The target is a DUF2958 domain-containing protein from Arcobacteraceae. The site on it spans one face of a helix, the adjoining strands and several loops, and mixes aromatic and aliphatic side chains with acidic ones. The binder is a nanobody of 124 residues, numbered sequentially along the chain rather than by an antibody scheme. All structures and binding outcomes here are computed predictions, not measurements.

Target sequence: MYENFTDEQLKGIPALYAQDGLGEEKTKVYLKVSLRDYIWLITEYNPEEDLFFGFACLGDVEMAELGYISKIELEGIVNEYPVEVEKVDITLKEAKEKWIN

Starting nanobody: EVQLVESGGGVVQPGGSLRLSCAASGFTGIILVMYWYRQAAGIERELIASIQYVGSTTYVDSVKGRFTISRDNSENTMYLQMNSLRAEDTGLYYCTAFTFEYDSSGDPVLLSYWGQGTLVTVSS

Folding the sequences together gives this model.
């Protein structure tokens, strides 16, 4: 069985570069994708390329940073493991303080 | 049996290039993230670059702009292209891989695997 992110989960996520230059205090996170302590915080989305932009922290806070995230490959992880997907309305700074320790 | 096998190390002059490979075999789950570490003689290993299954990469400042990490998810192979090599890049380069596997209770647990390393020597 193949599970994609739903239209409702993807609704309202701005295009790539729409939040460029805003800084973490103003950049909004729209989708939180998590498995235990592993977290992807999605800020932007290009449906034509199946490409997210966001913050990925996979247990090593020192190597965590903003970057491109393949939607198709992230869906592969969601299909393999019991990943939680949550729509959120929070700034990147607040999200990092709340979920990234 | 799960294995990580590094290759591509060697002796090179300053300013030269090398391309390292890390071939992963025997994994039953998705390799969520892979890392390159390096260790100079008498020093603790340092993390230098990471690449996630989903394509995100990170680098430490000392290698940014000179090293490029990449991976082929269909072959479970990671690469490190090293350009503009310096004497300080000399060391044993290790690849690591992290995956979740299910325990007996059905819960995912994080497991890590390490290769044996490939030697890079940058000498004038």
């Amino acid at each position: 069985m193949y599970e994609n992110f739903t239209d409702e989960q993807l609704k309202g996520i701005p295009a790539l570069y729409a939040q460029d230059g805003l800084g973490e205090e103003k950049t909004k996170v729209y989708l939180k994708v998590s498995l235990r302590d592993y977290i992807w915080l999605i800020t932007e989305y290009n449906p034509e390329e199946d490409l997210f932009f966001g913050f990925a922290c996979l247990g090593d806070v020192e190597m965590a940073e903003l970057g491109y995230i393949s939607k198709i490959e992230l869906e592969g992880i969601v299909n393999e493991y019991p990943v939680e997907v949550e729509k959120v309305d929070i700034t990147l700074k607040e999200a990092k303080e709340k979920w990234i320790n | 049996e799960v294995q990580l096998v590094e290759s591509g190390g060697g002796v090179v002059q300053p300013g030269g290039s090398l391309r390292l490979s890390c071939a992963a075999s025997g994994f039953t789950g998705i390799i969520l993230v892979m890392y390159w570490y390096r260790q100079a003689a008498g020093i603790e290993r340092e993390l230098i670059a990471s690449i996630q299954y989903v394509g995100s990469t990170t680098y430490v400042d000392s290698v940014k702009g000179r090293f490029t990490i990449s991976r082929d998810n269909s072959e479970n192979t990671m690469y490190l292209q090293m350009n503009s090599l310096r004497a300080e890049d000399t060391g044993l380069y290790y690849c690591t891989a992290f995956t979740f596997e299910y325990d007996s209770s059905g819960d995912p647990v994080l497991l890590s695997y390490w290769g044996q390393g490939t030697l890079v020597t940058v000498s004038s």

Each mutant is compared with the parent sequence, meaning the best design so far. The first swap is Thr99→Met in CDR3, where the threonine only grazes target Tyr81. With this swap, the binder is predicted to hold the target less tightly, and the parent sequence stays. The mutant cannot be placed reliably on the target, so there are no contacts to explain the loss.

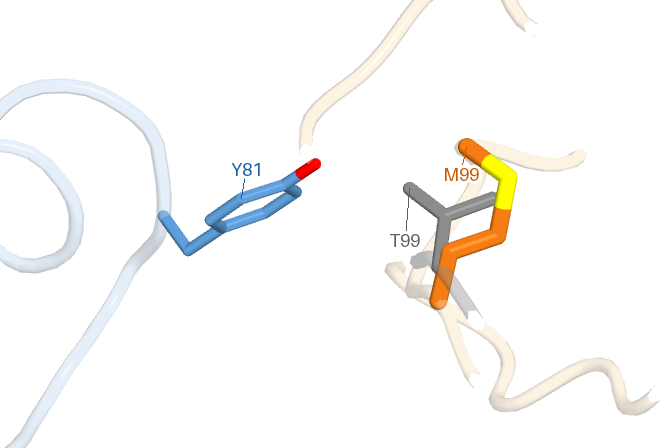
Thr99→Met beside target Tyr81, with the old side chain gray, the new one orange and the target blue. Throughout, dashed lines are the polar contacts of just the one model drawn; the description keeps to bonds found in a majority of the models.

Leu32→Trp changes a CDR1 leucine that rests against target Tyr38 and Ile77. Relative to the parent sequence, it makes the modelled interaction stronger, and it is carried forward. The tryptophan keeps both contacts and adds target Leu35, Trp40, Tyr81 and Val83. Elsewhere, binder Val54 gains contact with target Trp40, while binder Phe100 loses a backbone hydrogen bond to target Tyr81. The broad indole ring probably fills a hydrophobic hollow that leucine only partly occupies.

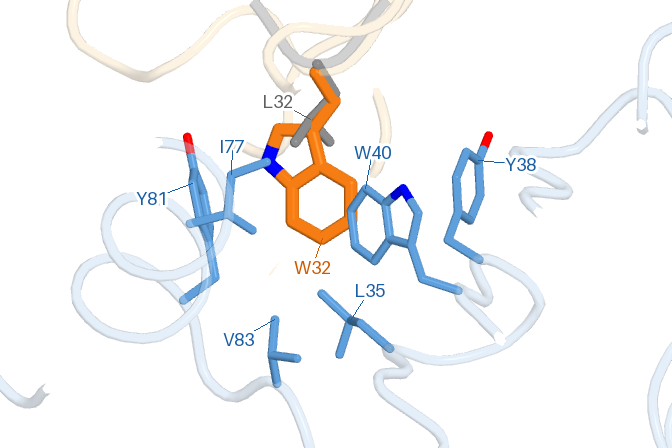
Leu32→Trp among target Leu35, Tyr38, Trp40, Ile77, Tyr81 and Val83.

Also in CDR1, Ile30→Pro replaces a residue that lies against target Ile77, Glu80 and Tyr81 and makes a backbone hydrogen bond to that tyrosine. This mutant is expected to lose much of its affinity and is set aside. No dependable binding pose emerges. Proline restricts the backbone and lacks an amide hydrogen, so it may disturb the loop's shape.

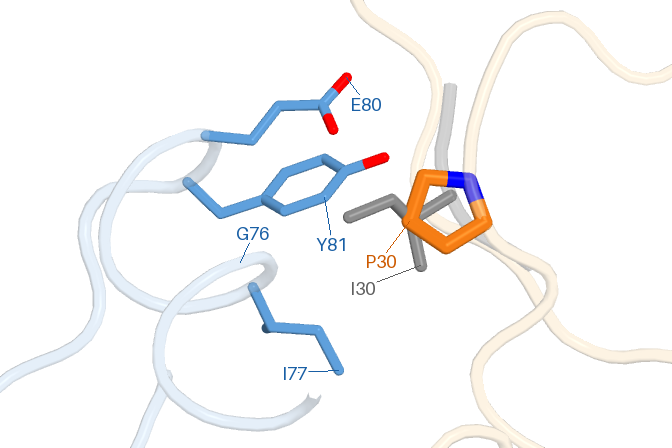
Ile30→Pro with target Gly76, Ile77, Glu80 and Tyr81.

Ser50→Trp alters a CDR2 serine in light contact with target Met63. Following the swap, the computed complex is far less stable, so serine stays. The mutant's placement is uncertain, but a plausible reading is that there is no room here for so large a ring.

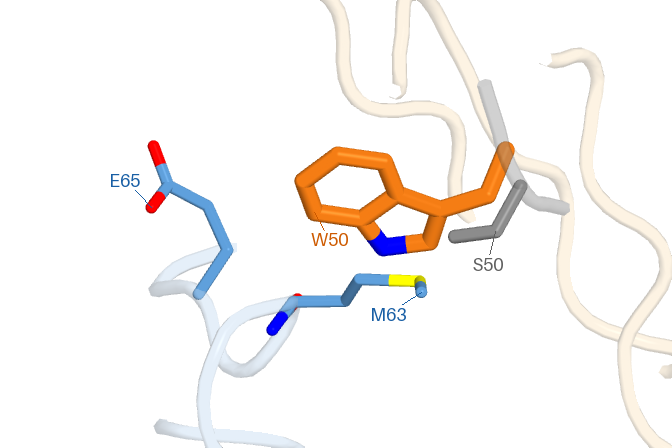
Ser50→Trp near target Met63 and Glu65.

In CDR3, Phe100→Ala removes a ring that sits against target Leu35, Tyr38 and Tyr81. With alanine, the binder is predicted to bind less tightly, and the swap is dropped. Of those partners, alanine reaches only Tyr81, and binder Tyr102 loses its hydrogen bond to the backbone of target Glu80. Binder Val33 gains contact with target Leu58, and binder Asp107 forms a salt bridge with target Arg36, but these apparently do not repay the lost aromatic packing.

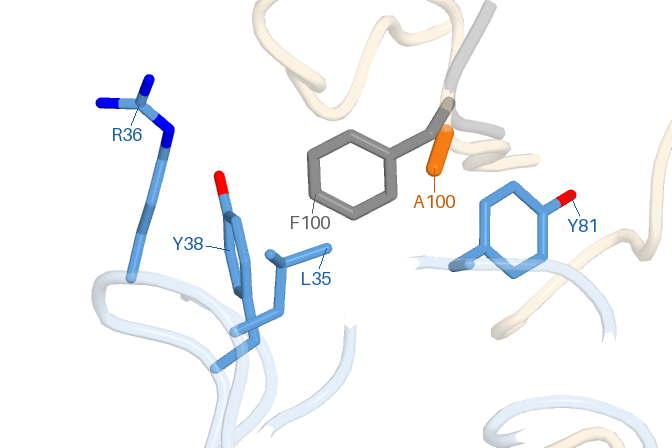
Phe100→Ala with target Leu35, Arg36, Tyr38 and Tyr81.

Thr57→Tyr changes a CDR2 residue that just brushes target Glu65. Relative to the parent sequence, the predicted interaction is stronger, and Tyr57 joins Trp32 in the binder. The tyrosine makes no consistent contact with the target, so the contacts leave this gain unexplained.

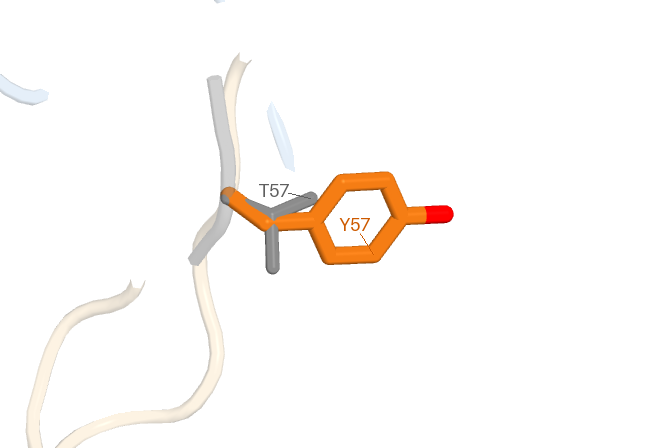
Thr57→Tyr, with no target residue close enough to be drawn.

Next door, Thr58→Ala replaces a threonine that touches target Met63 and Glu65 and hydrogen-bonds to the backbone of that methionine. The mutant is predicted to gain a great deal of affinity and becomes the parent sequence. Alanine keeps only the packing against target Met63, which binder Ser50 now also presses against. The smaller side chain may let the surfaces settle closer. An interface hydrogen bond can also be worth little, because both partners must give up water to form it.

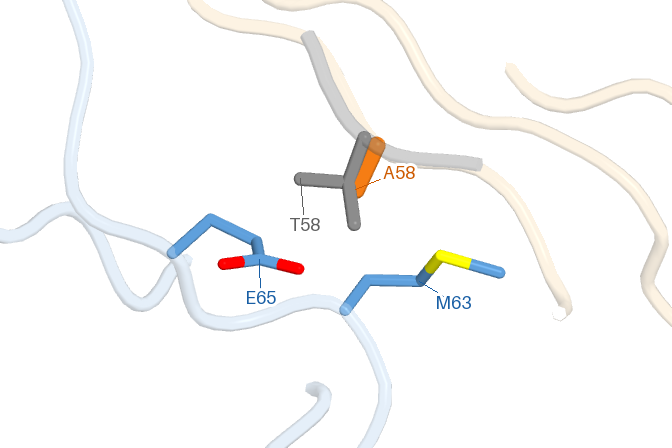
Thr58→Ala beside target Met63 and Glu65.

Val54→His alters a CDR2 valine that nestles among target Trp40, Ile69, Glu73 and Leu74, while its backbone hydrogen-bonds to that of target Ser70. Following this swap, the modelled complex is much less stable, and valine is retained. The mutant has no trustworthy pose. Histidine is larger and more polar, and probably fits this mostly hydrophobic pocket poorly.

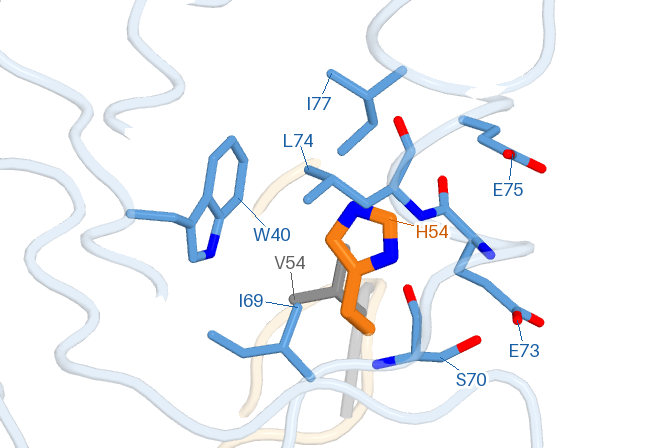
Val54→His, laid onto the parent's pose, with target Trp40, Ile69, Ser70, Glu73, Leu74, Glu75 and Ile77.

Ile30→Pro now comes up in the updated parent sequence, where the isoleucine still touches target Ile77, Glu80 and Tyr81 and keeps its backbone hydrogen bond. With proline, the binder is again predicted to bind far less tightly, and isoleucine stays. This time the contacts can be read: proline still meets target Ile77 and Tyr81, but loses both Glu80 and the hydrogen bond. Binder Phe100 regains its own backbone bond to target Tyr81, yet the result suggests that this cannot replace what position 30 supplies.

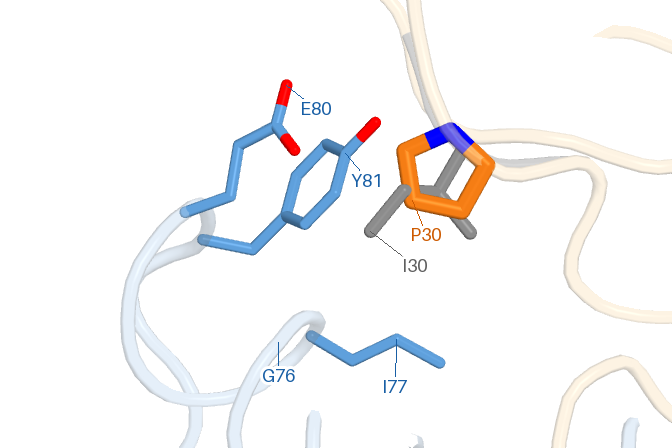
Ile30→Pro in the updated parent sequence, with target Gly76, Ile77, Glu80 and Tyr81.

Tyr57→Ile exchanges the CDR2 tyrosine, which in this parent skims target Glu65. The swap makes the computed interaction weaker and is not kept. Isoleucine has the same marginal contact, so the interface offers no explanation. Tyrosine outranks both threonine and isoleucine, which branch at the beta carbon, so the effect might lie in the binder's own conformation.

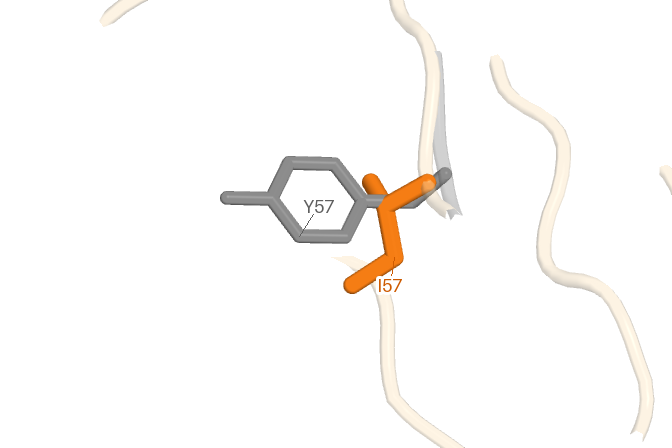
Tyr57→Ile, with no target residue near enough to show.

Tyr53→Glu replaces a CDR2 ring lying on Glu73 and Ile77 of the target helix. This mutant is expected to suffer a large loss of affinity and is discarded. The glutamate touches the same residues but brings its negative charge close to target Glu73. Repulsion, together with the loss of aromatic surface, is the likely cause.

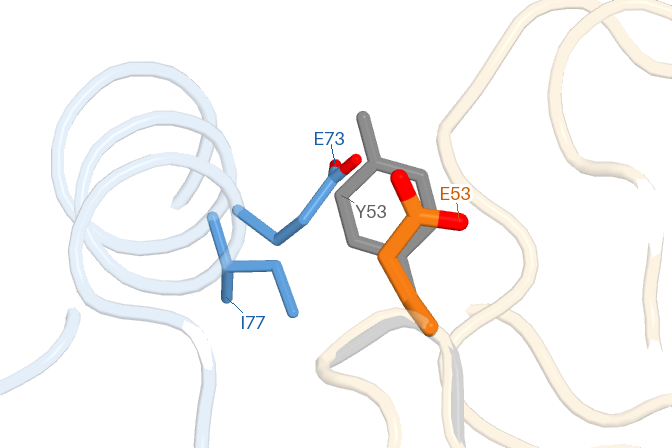
Tyr53→Glu against target Glu73 and Ile77.

Phe98→Tyr adds a hydroxyl to a CDR3 ring that scarcely reaches target Tyr38. Following the swap, the predicted complex is about equally stable, and the parent sequence is unchanged. Tyrosine makes the same glancing contact, so its hydroxyl seems to find neither a useful partner nor an obstacle.

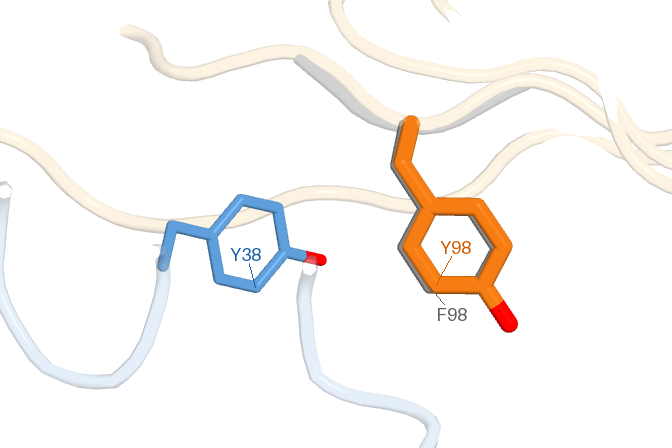
Phe98→Tyr near target Tyr38.

Val54→Ala shortens the side chain held among target Trp40, Ile69, Glu73 and Leu74. With this swap, the binder is modelled as binding far less tightly, so valine stays. Alanine preserves the backbone bond to target Ser70 and still touches Glu73 and Leu74, but no longer reaches Trp40 or Ile69. Binder Pro108 also loses contact with target Leu35. The backbone bond appears insufficient without valine's methyl groups filling the pocket.

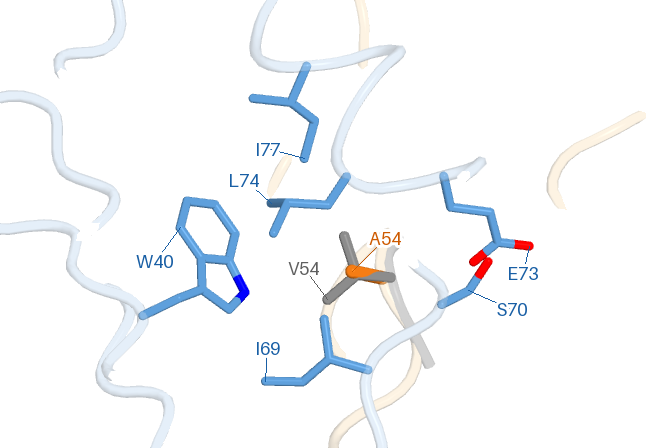
Val54→Ala with target Trp40, Ile69, Ser70, Glu73, Leu74 and Ile77.

Val54→Asn puts an amide where valine meets those same target residues. Relative to the parent sequence, the predicted interaction is far weaker, and the swap is rejected. No reliable pose is found. Asparagine is not much larger than valine, which points to its polarity or different shape as the likely trouble.

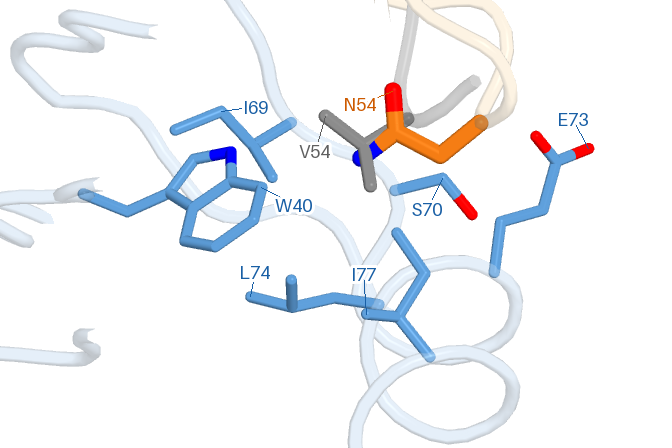
Val54→Asn among target Trp40, Ile69, Ser70, Glu73, Leu74 and Ile77.

Val54→Met offers the same pocket a longer, flexible, nonpolar side chain. The mutant's computed affinity falls sharply, and the parent sequence stands. Its placement is again uncertain. Together with histidine, alanine and asparagine, it suggests that the pocket selects for valine's compact, branched shape as well as for hydrophobicity.

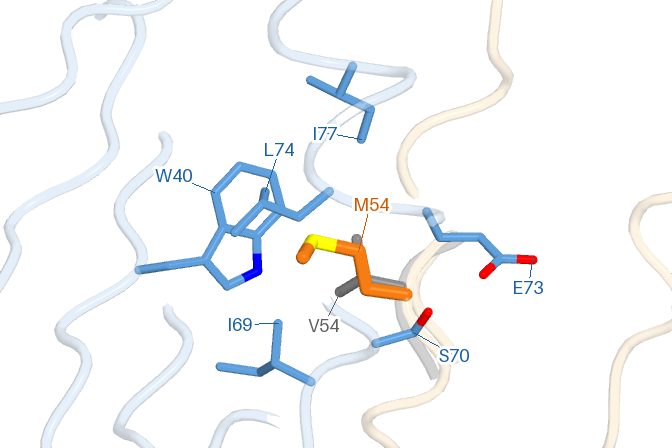
Val54→Met, laid onto the parent's pose, with target Trp40, Ile69, Ser70, Glu73, Leu74 and Ile77.

Tyr35→Ser removes a CDR1 ring that lightly touches target Leu58, Asp60 and Met63. Following this swap, the modelled complex is less stable, and tyrosine is kept. Serine has no lasting contact with the target, and binder Ser50 loses its packing against target Met63. The tyrosine may therefore help mainly by supporting its neighbors.

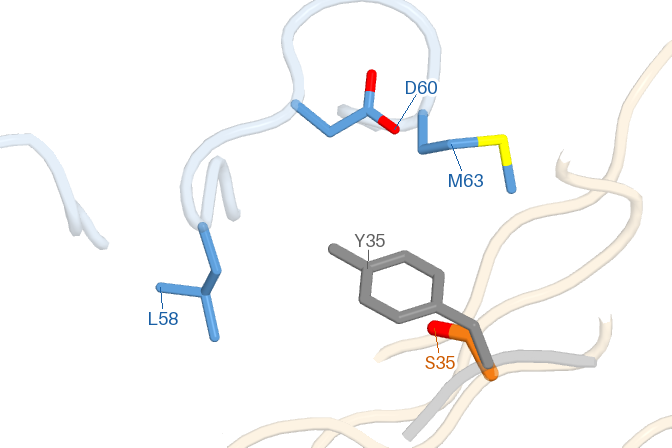
Tyr35→Ser near target Leu58, Asp60 and Met63.

The best design of the series is Leu32→Trp/Thr57→Tyr/Thr58→Ala. It is predicted to bind far better than the starting nanobody, and its interface is modelled with confidence.

Final sequence: EVQLVESGGGVVQPGGSLRLSCAASGFTGIIWVMYWYRQAAGIERELIASIQYVGSYAYVDSVKGRFTISRDNSENTMYLQMNSLRAEDTGLYYCTAFTFEYDSSGDPVLLSYWGQGTLVTVSS

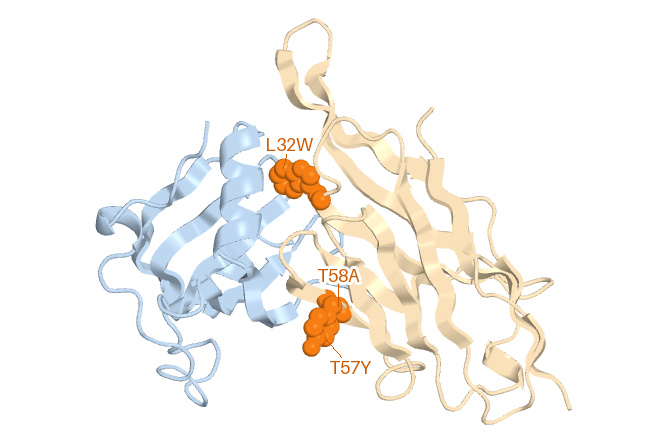
The whole final complex, with the target pale blue, the binder pale orange and the side chains of Leu32→Trp/Thr57→Tyr/Thr58→Ala as orange spheres.

For this target, the predictions favor hydrophobic side chains sized to the space available. They favor a large aromatic, tryptophan, at binder position 32 and phenylalanine at 100, both against the patch around target Leu35, Tyr38 and Tyr81. Along the target helix, they favor binder Ile30 with its backbone hydrogen bond, an uncharged ring at 53, and valine at 54 over every alternative tried. Near target Met63, they prefer small residues, binder Ala58 and Ser50, with binder Tyr35 close by. Tyrosine is also preferred at binder position 57, though the contacts do not show why, while 98 accepts either phenylalanine or tyrosine.

In the binder, the predictions argue against proline at 30, tryptophan at 50, methionine at 99, a negative charge at 53 beside target Glu73, removing the rings at 35 or 100, and making position 54 smaller, longer or more polar.